Replacements in a minibinder against an NmrA-like domain-containing protein

Target sequence: MIVITGAAGKTGRALTWALAERGVRVRALVRRPEQVAVAVAAGASEAVVGDVTEPSDLAEALAGCEAVYHIAPNVHPDEPAIGRAVIAAAERAGVGRFVFHSVLRPQLRAMPHHEAKARVEEALFESGLAVTVLQPGPYQQNILDARDTIVRIGDYVVPYRVDAPFAAVDLRDVAQAAAVVLCEGGHENAVYELAGPEALTPRSMAAHLAAVLDRPVTARRIDPREWCENARAGGLSGYALDTLTAMFAFYDRHGLTGNPRTLAMLLGRAPTRFEDFARRVFAPDDAHYAPGFQHQVLPSERDSLGSN

Starting binder sequence: MKIDEDFKKKFEELLEKNKEEVKEDMKELLKAFESLFELDFDEEEKEKYVKRLFIYLLKKGVPLEEILKLI

Backbone model:
């Protein structure tokens, strides 16, 4: 039995699916009762509703489990404290493995959620646990938040330079790498950067989408202040808004690049190229739509960060 | 079976028909169904996901004959 925290989110569903396809029994820890069906449909053997900040809920969730895969709540101000609580619960439960879903380049302290994950990594290596850290880049799947605008209008709108480079990674590849680390020995005390195989830009992503959709797609920069106003109108505030703002400012200056060799090694194959991902999710049958105009509105804070 | 917009419509009608008995579970099932379309699944993967949902519905007390109307 492997327990996954944050199992109802995009990452947790992908990992639960990957493990279930390997015949692995998964206990999904979900925050809310309405998330149980999501976890079960993704392939969880059981689901537990609990709060990762409550020691008794963690103790119950981790009981009898061989391993923990920890996915922090998305853009949470208490991520370091939550990480320490899960670490302590895992030590008390005597789990054989702890795998942490971190982020690519956690040392980049200009991004508050990167710094938060770096603090969890530090606590893990100060623990007595057999630890593996996964550091995924931004997900290729994040472009699906803009699907409607891309398909209906032909615009891919981002709050940073359209030439900013990203090692965007297919979430399916991340989930497979996580399954490898959980199911195979020899990954203890390792930190694995999980980067996609290309230095993709919003402009090059738009070019791939244009080819797949057989129509023009243009990458366009939105003023970050306009983005913030739209996000605030959509209910995003406080720490989450500040964190995403800092992330986009970093992206605008530097992008976020990485190296695909570790992911390729874990997969035993080349990581998915964005062109192949785009064909999979933007097939021509999805190109049917009614014309119209829409401002891009980001989803809730739990689904808005790329790498988590 | 084919997991398409017609299937989605039938599934939503099933939930509405049983709404008094599964109202809180309706939110849960709608979220699970929406999550299916957020994942980039092929037809076999969609079918497996939905089959797991059907088993879950049976455990929650939805009558088998109502579930079978979707097939």
């Amino acid at each position: 039995m492997i327990v996954i925290t944050g199992a109802a989110g995009k990452t947790g569903r992908a990992l639960t699916w990957a493990l279930a396809e390997r015949g692995v029994r998964v206990r999904a820890l979900v925050r809310r009762p309405e998330q149980v069906a999501v976890a079960v449909a993704a392939g969880a053997s059981e689901a537990v509703v609990g709060d990762v900040t409550e020691p008794s809920d963690l103790a119950e969730a981790l009981a009898g489990c061989e391993a923990v895969y920890h996915i922090a709540p998305n853009v949470h101000p208490d991520e370091p404290a939550i990480g320490r609580a899960v670490i302590a619960a895992a030590e008390r439960a005597g789990v054989g493995r702890f795998v942490f879903h971190s982020v690519l380049r956690p040392q980049l302290r200009a991004m508050p959620h990167h710094e938060a994950k770096a603090r969890v990594e530090e606590a893990l290596f100060e623990s007595g646990l057999a630890v593996t850290v996964l550091q995924p880049g931004p997900y290729q799947q994040n472009i699906l938040d803009a699907r409607d605008t891309i398909v209906r209008i032909g615009d891919y709108v981002v709050p940073y330079r359209v030439d900013a480079p990203f090692a965007a990674v297919d979430l399916r590849d991340v989930a497979q790498a996580a399954a490898v680390v959980l199911c195979e020995g020899g990954h203890e005390n390792a930190v694995y950067e999980l980067a996609g195989p290309e230095a993709l830009t919003p402009r090059s992503m738009a070019a791939h989408l244009a080819a797949v959709l057989d129509r023009p797609v243009t990458a366009r920069r939105i003023d970050p202040r306009e983005w913030c106003e739209n996000a605030r109108a959509g209910g995003l505030s406080g720490y989450a808004l500040d964190t995403l703002t800092a992330m986009f400012a970093f992206y605008d200056r530097h992008g976020l690049t990485g190296n695909p060799r570790t992911l390729a090694m874990l997969l035993g194959r080349a990581p998915t190229r964005f062109e192949d991902f785009a064909r999979r999710v933007f097939a021509p049958d999805d190109a049917h739509y009614a014309p119209g105009f829409q401002h891009q509105v980001l989803p809730s804070e739990r689904d808005s960060l790329g790498s988590n | 079976m084919k997991i398409d917009e017609d299937f989605k419509k039938k599934f939503e009608e099933l939930l509405e028909k049983n709404k008094e008995e599964v109202k809180e579970d309706m939110k849960e099932l709608l979220k699970a169904f929406e999550s299916l379309f957020e994942l980039d699944f092929d037809e076999e993967e969609k079918e497996k996901y939905v089959k797991r949902l059907f088993i879950y519905l049976l455990k929650k007390g939805v009558p088998l004959e109502e579930i079978l109307k979707l097939i």

The target was an NmrA-like domain-containing protein from the Terrabacteria group, or possibly one domain of it, and the binder had 71 residues. All structures and outcomes here were computed, with no laboratory measurement of affinity behind them.

The site was mostly helical. One target helix presented R13, W17 and E21, and another presented E34 followed by a patch of small nonpolar residues: V36, A37, V38, A41 and A42. The binder laid its second and third helices across these, while the loop between the two reached target R172, R280 and V281.

The first mutant changed E to V at position 28, in the binder's second helix. E28 had rested against target E34, V36 and A37 and hydrogen-bonded to the backbone of A37. The mutant ranked worse than the starting design and was dropped. Valine kept only the contact with target E34. Its short, nonpolar side chain cannot form a hydrogen bond, which probably contributed to the setback.

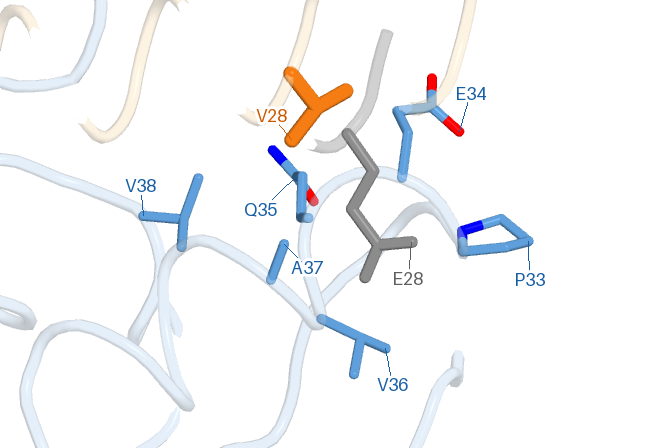
E to V at position 28, with the old side chain in gray, the new one in orange and target residues P33 through V38 in blue. Dashes in these pictures mark polar contacts in a single prediction; the description keeps to bonds found in a majority of the models.

In the third helix, a mutant changed R to G at position 52. The arginine had formed a salt bridge with target E21, hydrogen-bonded to the backbone of A41 and A42, and lain against A41 and G43. This replacement was predicted to destabilize the complex greatly, and the binder could no longer be placed reliably. Glycine removes the whole side chain and also tends to loosen a helix, so either effect could have been responsible.

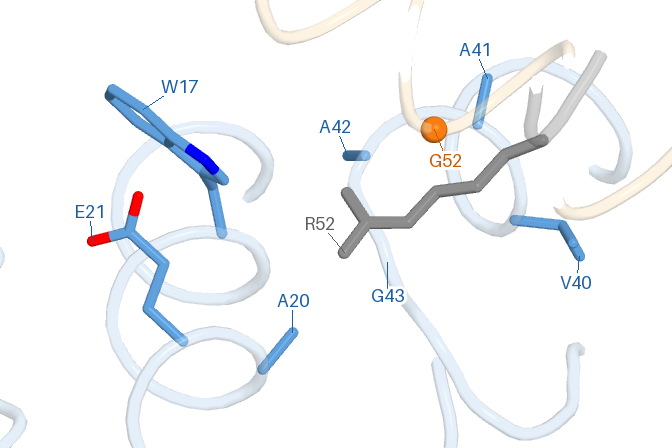
R to G at position 52, with target E21, A41, A42 and G43.

Another mutant changed E to N at position 28, again replacing the glutamate that met target E34, V36 and A37. It ranked about level with the starting design, which remained the best design so far. Asparagine touched target E34 and hydrogen-bonded to the backbone of P33 and E34. Elsewhere, binder D40 gained a hydrogen bond to target Q141, and binder S35 lost contact with target R13. Taken with the valine result, this suggested that hydrogen bonding mattered more at position 28 than negative charge.

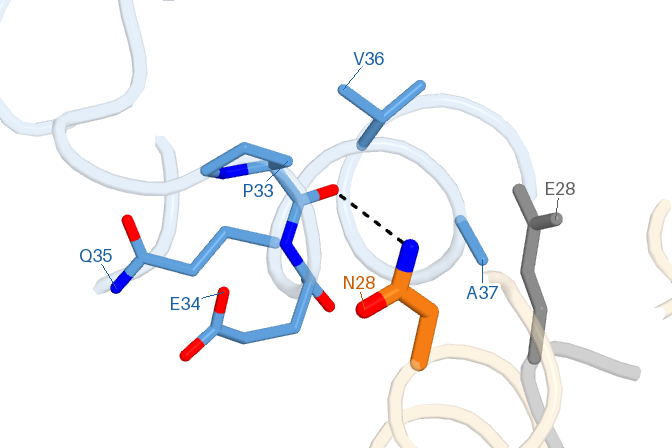
E to N at position 28, with target P33, E34, V36 and A37.

Next came E to W at position 45, in the third helix, where the glutamate had leaned on target W17 and paired with target R172. The modelled interaction became much weaker, and no dependable binding arrangement emerged. Tryptophan cannot supply the salt bridge, and its bulk may have fitted poorly beside target W17.

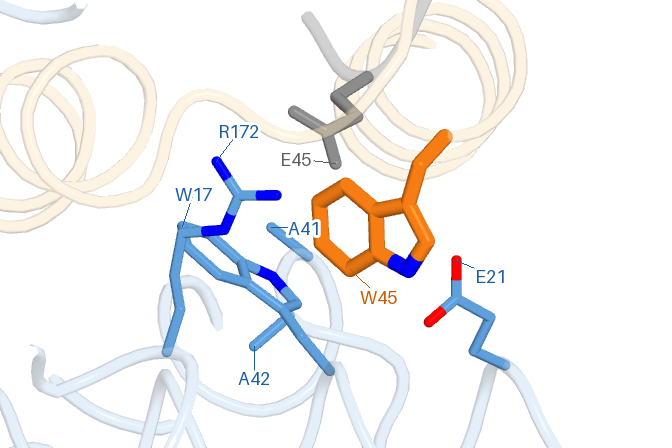
E to W at position 45, with target W17, E21 and R172.

A double mutant combined F to L at position 41 with L to H at position 53. Binder F41, in the loop, had touched target W17, and binder L53 had touched target A41. The pair underperformed badly in silico, leaving the binder's placement uncertain. Losing an aromatic ring beside tryptophan could have hurt, as could putting polar histidine against alanine, but the two effects could not be separated.

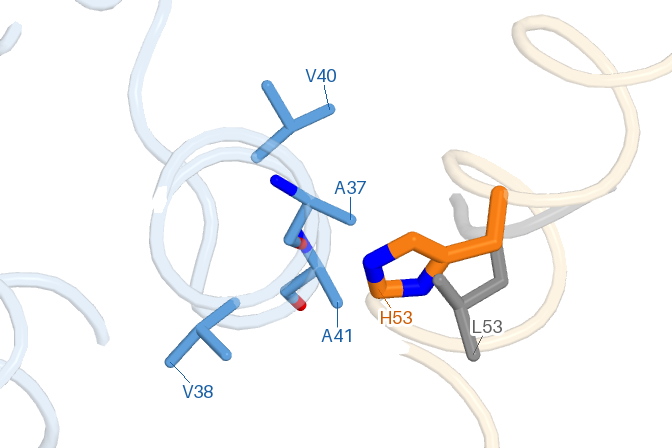
L to H at position 53, with the mutant laid onto the earlier design's pose beside target A37, V38, V40 and A41.

Still on the starting design, a mutant changed D to N at position 40. This loop aspartate had formed salt bridges with target R172 and R280, touched V281, and hydrogen-bonded through its backbone to R172. The replacement was predicted to stabilize the complex, and the mutant became the best design so far.

N40 gave up the salt bridges, but its backbone now bonded to both arginines and it nestled against target F277, R280 and V281. Binder F41 gained contact with target R172, and binder K48 with target E21. Binder S35 lost contact with target R13, and binder R52 lost its bond to the backbone of target A41. A neutral amide is easier to bury than a carboxylate, which may have let the loop settle more closely.

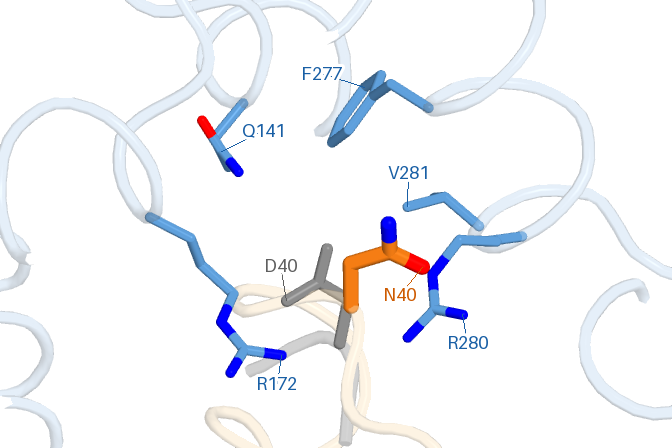
D to N at position 40, with target Q141, R172, F277, R280 and V281.

With N40 carried forward, the next mutant changed K to R at position 8, in the first helix, where lysine had lain against target F293. It ranked worse and was not kept. Arginine only grazed F293, and binder K48 lost its close packing with target E21. The broader tip of arginine may have fitted this spot less well than lysine.

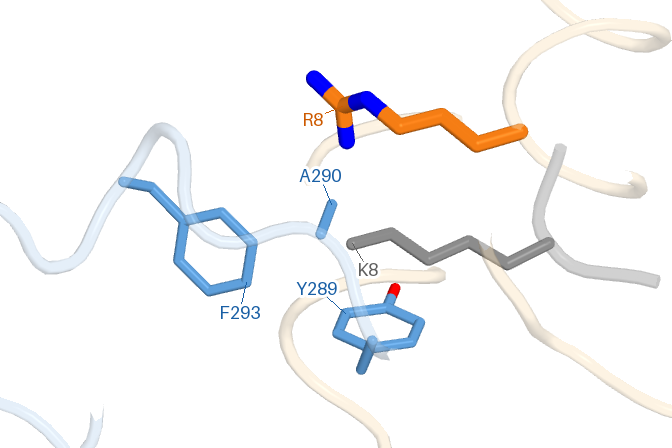
K to R at position 8, with target Y289, A290 and F293.

Two replacements were then made together, D to A at position 25 and E to D at position 45. Binder D25, in a loop, had touched target E34, while binder E45 still met target W17 and R172. They were predicted to diminish binding sharply, and the model gave no trustworthy placement. Aspartate keeps the charge but might have been too short to reach R172, although the alanine could also have been responsible.

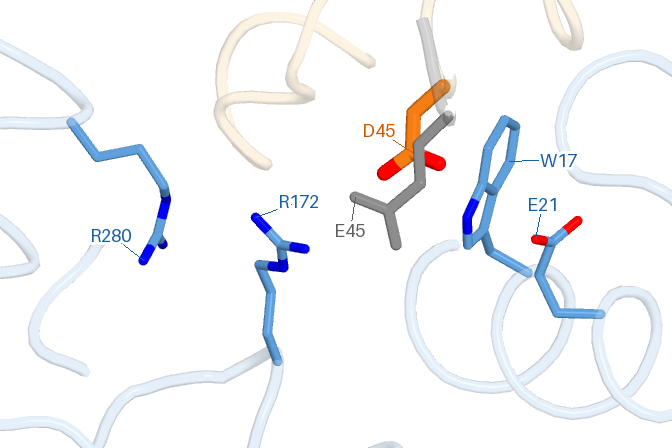
E to D at position 45, with target W17, E21, R172 and R280.

The following mutant changed E to Q at position 24, a loop residue that had only brushed target E34. It ranked far worse than the best design so far. Glutamine made the same marginal contact. Elsewhere, binder E28 came close to the like-charged target E34, binder E38 lost its salbridge to target R13, and binder K48 no longer packed against target E21. These shifts hinted at a wider rearrangement, but the contact at position 24 did not explain so large an effect.

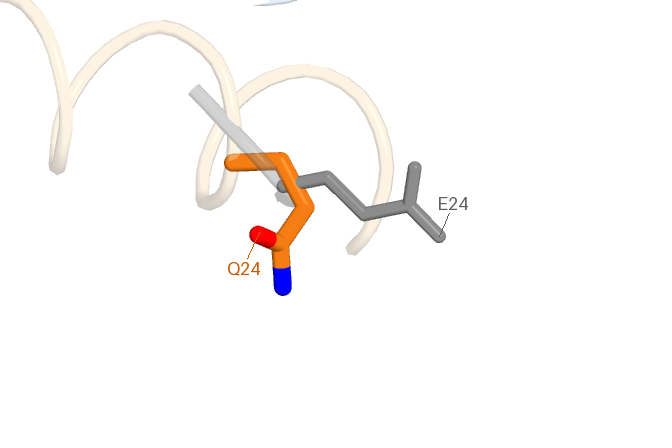
E to Q at position 24, with no target residue near enough to be drawn.

Another pair was F to L at position 37 and F to W at position 41. Binder F37 had rested on target Y289, and binder F41 on target W17 and R172. The modelled interaction weakened greatly, with no reliable bound structure. Tryptophan may have crowded the loop, or leucine may have left a gap at Y289. Neither replacement was tested alone.

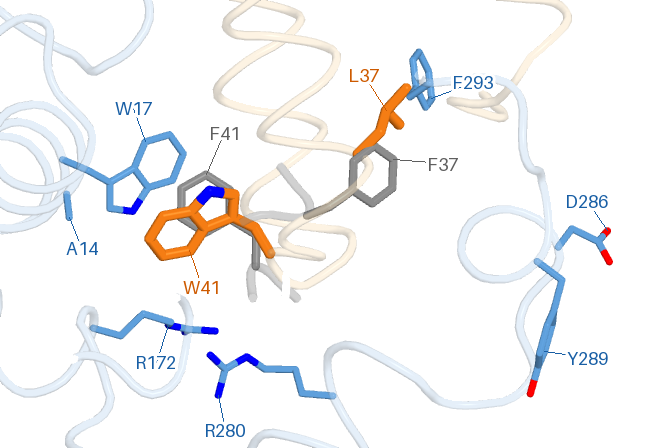
F to W at position 41 and F to L at position 37, with target W17, R172, R280 and Y289.

A further mutant changed E to K at position 45, replacing the glutamate that lay against target W17 and paired with R172. It was predicted to destabilize the complex severely, and its contacts could not be assigned. Lysine would probably be repelled by R172. All the variants at this position were consistent with a need for both the charge and the reach of glutamate.

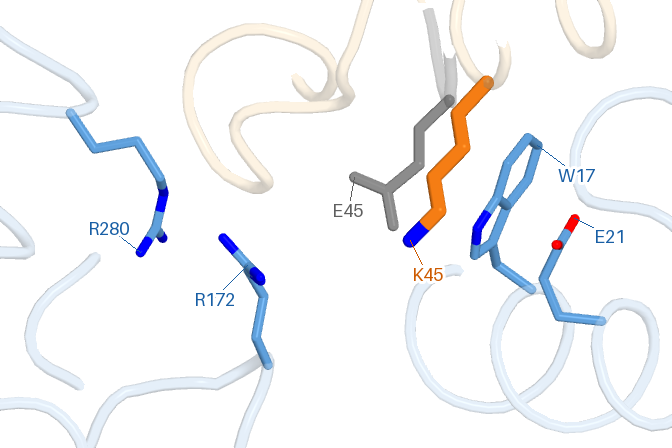
E to K at position 45, with target W17, E21, R172 and R280.

In the second helix, K to E at position 31 was combined with A to V at position 32. Both old residues had touched target V38, and the lysine had also sat near the like-charged target R13. This mutant underperformed in silico and was set aside. Binder E31 met target R302, V32 stayed on target V38, and L39 gained contact with target L171. However, binder E28 approached the negative charge of target E34, and binder K48 lost its packing with target E21. The larger valine, a poorer helix former than alanine, may have nudged the helix, though its role was not isolated.

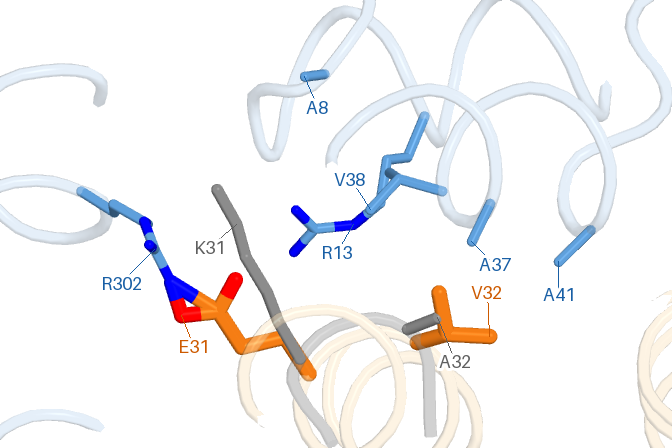
A to V at position 32 and K to E at position 31, with target R13, A37, V38 and R302.

The next mutant paired K to F at position 31 with F to L at position 54. The lysine had lain by target V38 and R13, whereas binder F54 had made no consistent target contact. The combination was predicted to boost binding, and both replacements joined N40 in the best design so far. F31 rested against target H295, while L54 likewise had no lasting contact. Binder A32 gained contact with target A37, and binder S35 lost a hydrogen bond to target R13. Removing a positive charge near R13 and adding an aromatic contact plausibly helped, but position 54 could have contributed through the binder's own fold.

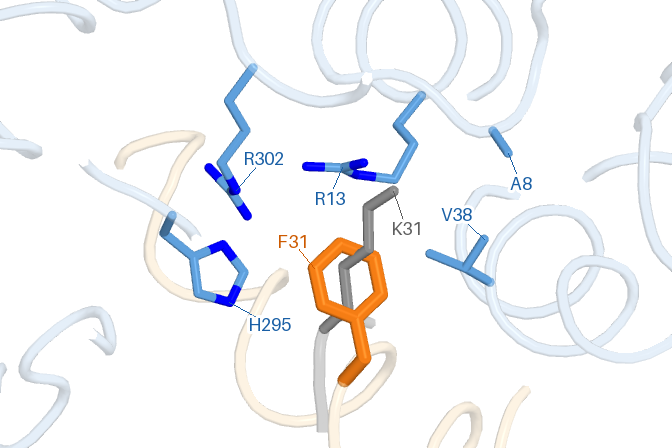
K to F at position 31, with target R13, V38, H295 and R302.

On that background, a mutant changed D to N at position 25, where the aspartate by then only skimmed target E34. The modelled interaction grew stronger, and the replacement was kept. Asparagine made similarly faint contact, while binder E45 gained a salt bridge with target R280. Removing a negative charge near E34 may have eased repulsion, though the local contacts offered little explanation.

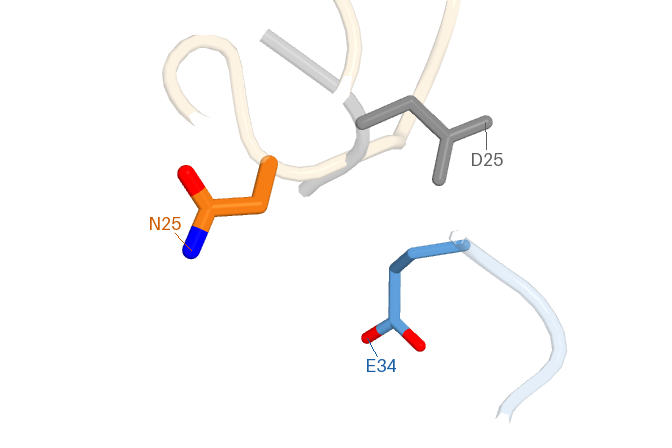
D to N at position 25 beside target E34, with the old binder laid onto the new pose.

That mutant was the best overall. It carried N25, F31, N40 and L54, ranked far better than the starting design, and had a confidently predicted interface.

Final binder sequence: MKIDEDFKKKFEELLEKNKEEVKENMKELLFAFESLFELNFDEEEKEKYVKRLLIYLLKKGVPLEEILKLI

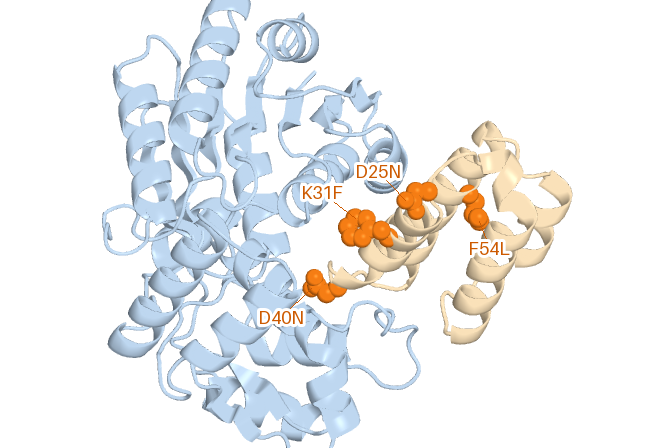
The whole final complex, with the target in pale blue, the binder in pale orange and the side chains that differ from the start as orange spheres.

Against this target, the predictions favored glutamate at binder position 45, lying on target W17 and pairing with R172 and R280, and arginine at position 52, against target A41 and G43. In the loop they favored neutral asparagine at 40, beside target Q141, R172, F277 and V281. Position 28 did best with a side chain able to hydrogen-bond, either glutamate or asparagine. At the rim, asparagine was preferred at 25, glutamate at 24 and lysine at 8, so neutralizing an acid was not a general route to improvement.

Support for phenylalanine at 31, 37 and 41, alanine at 32 and leucine at 53 and 54 came only from double mutants and was less certain. Binder E38 and K48 formed salt bridges with target R13 and E21, respectively, and binder Y49 and Y56 covered the nonpolar patch, but none of these was varied. The predictions argued most clearly against a bulky or positive residue at 45, glycine at 52 and glutamine at 24, and less strongly against valine at 28 and arginine at 8.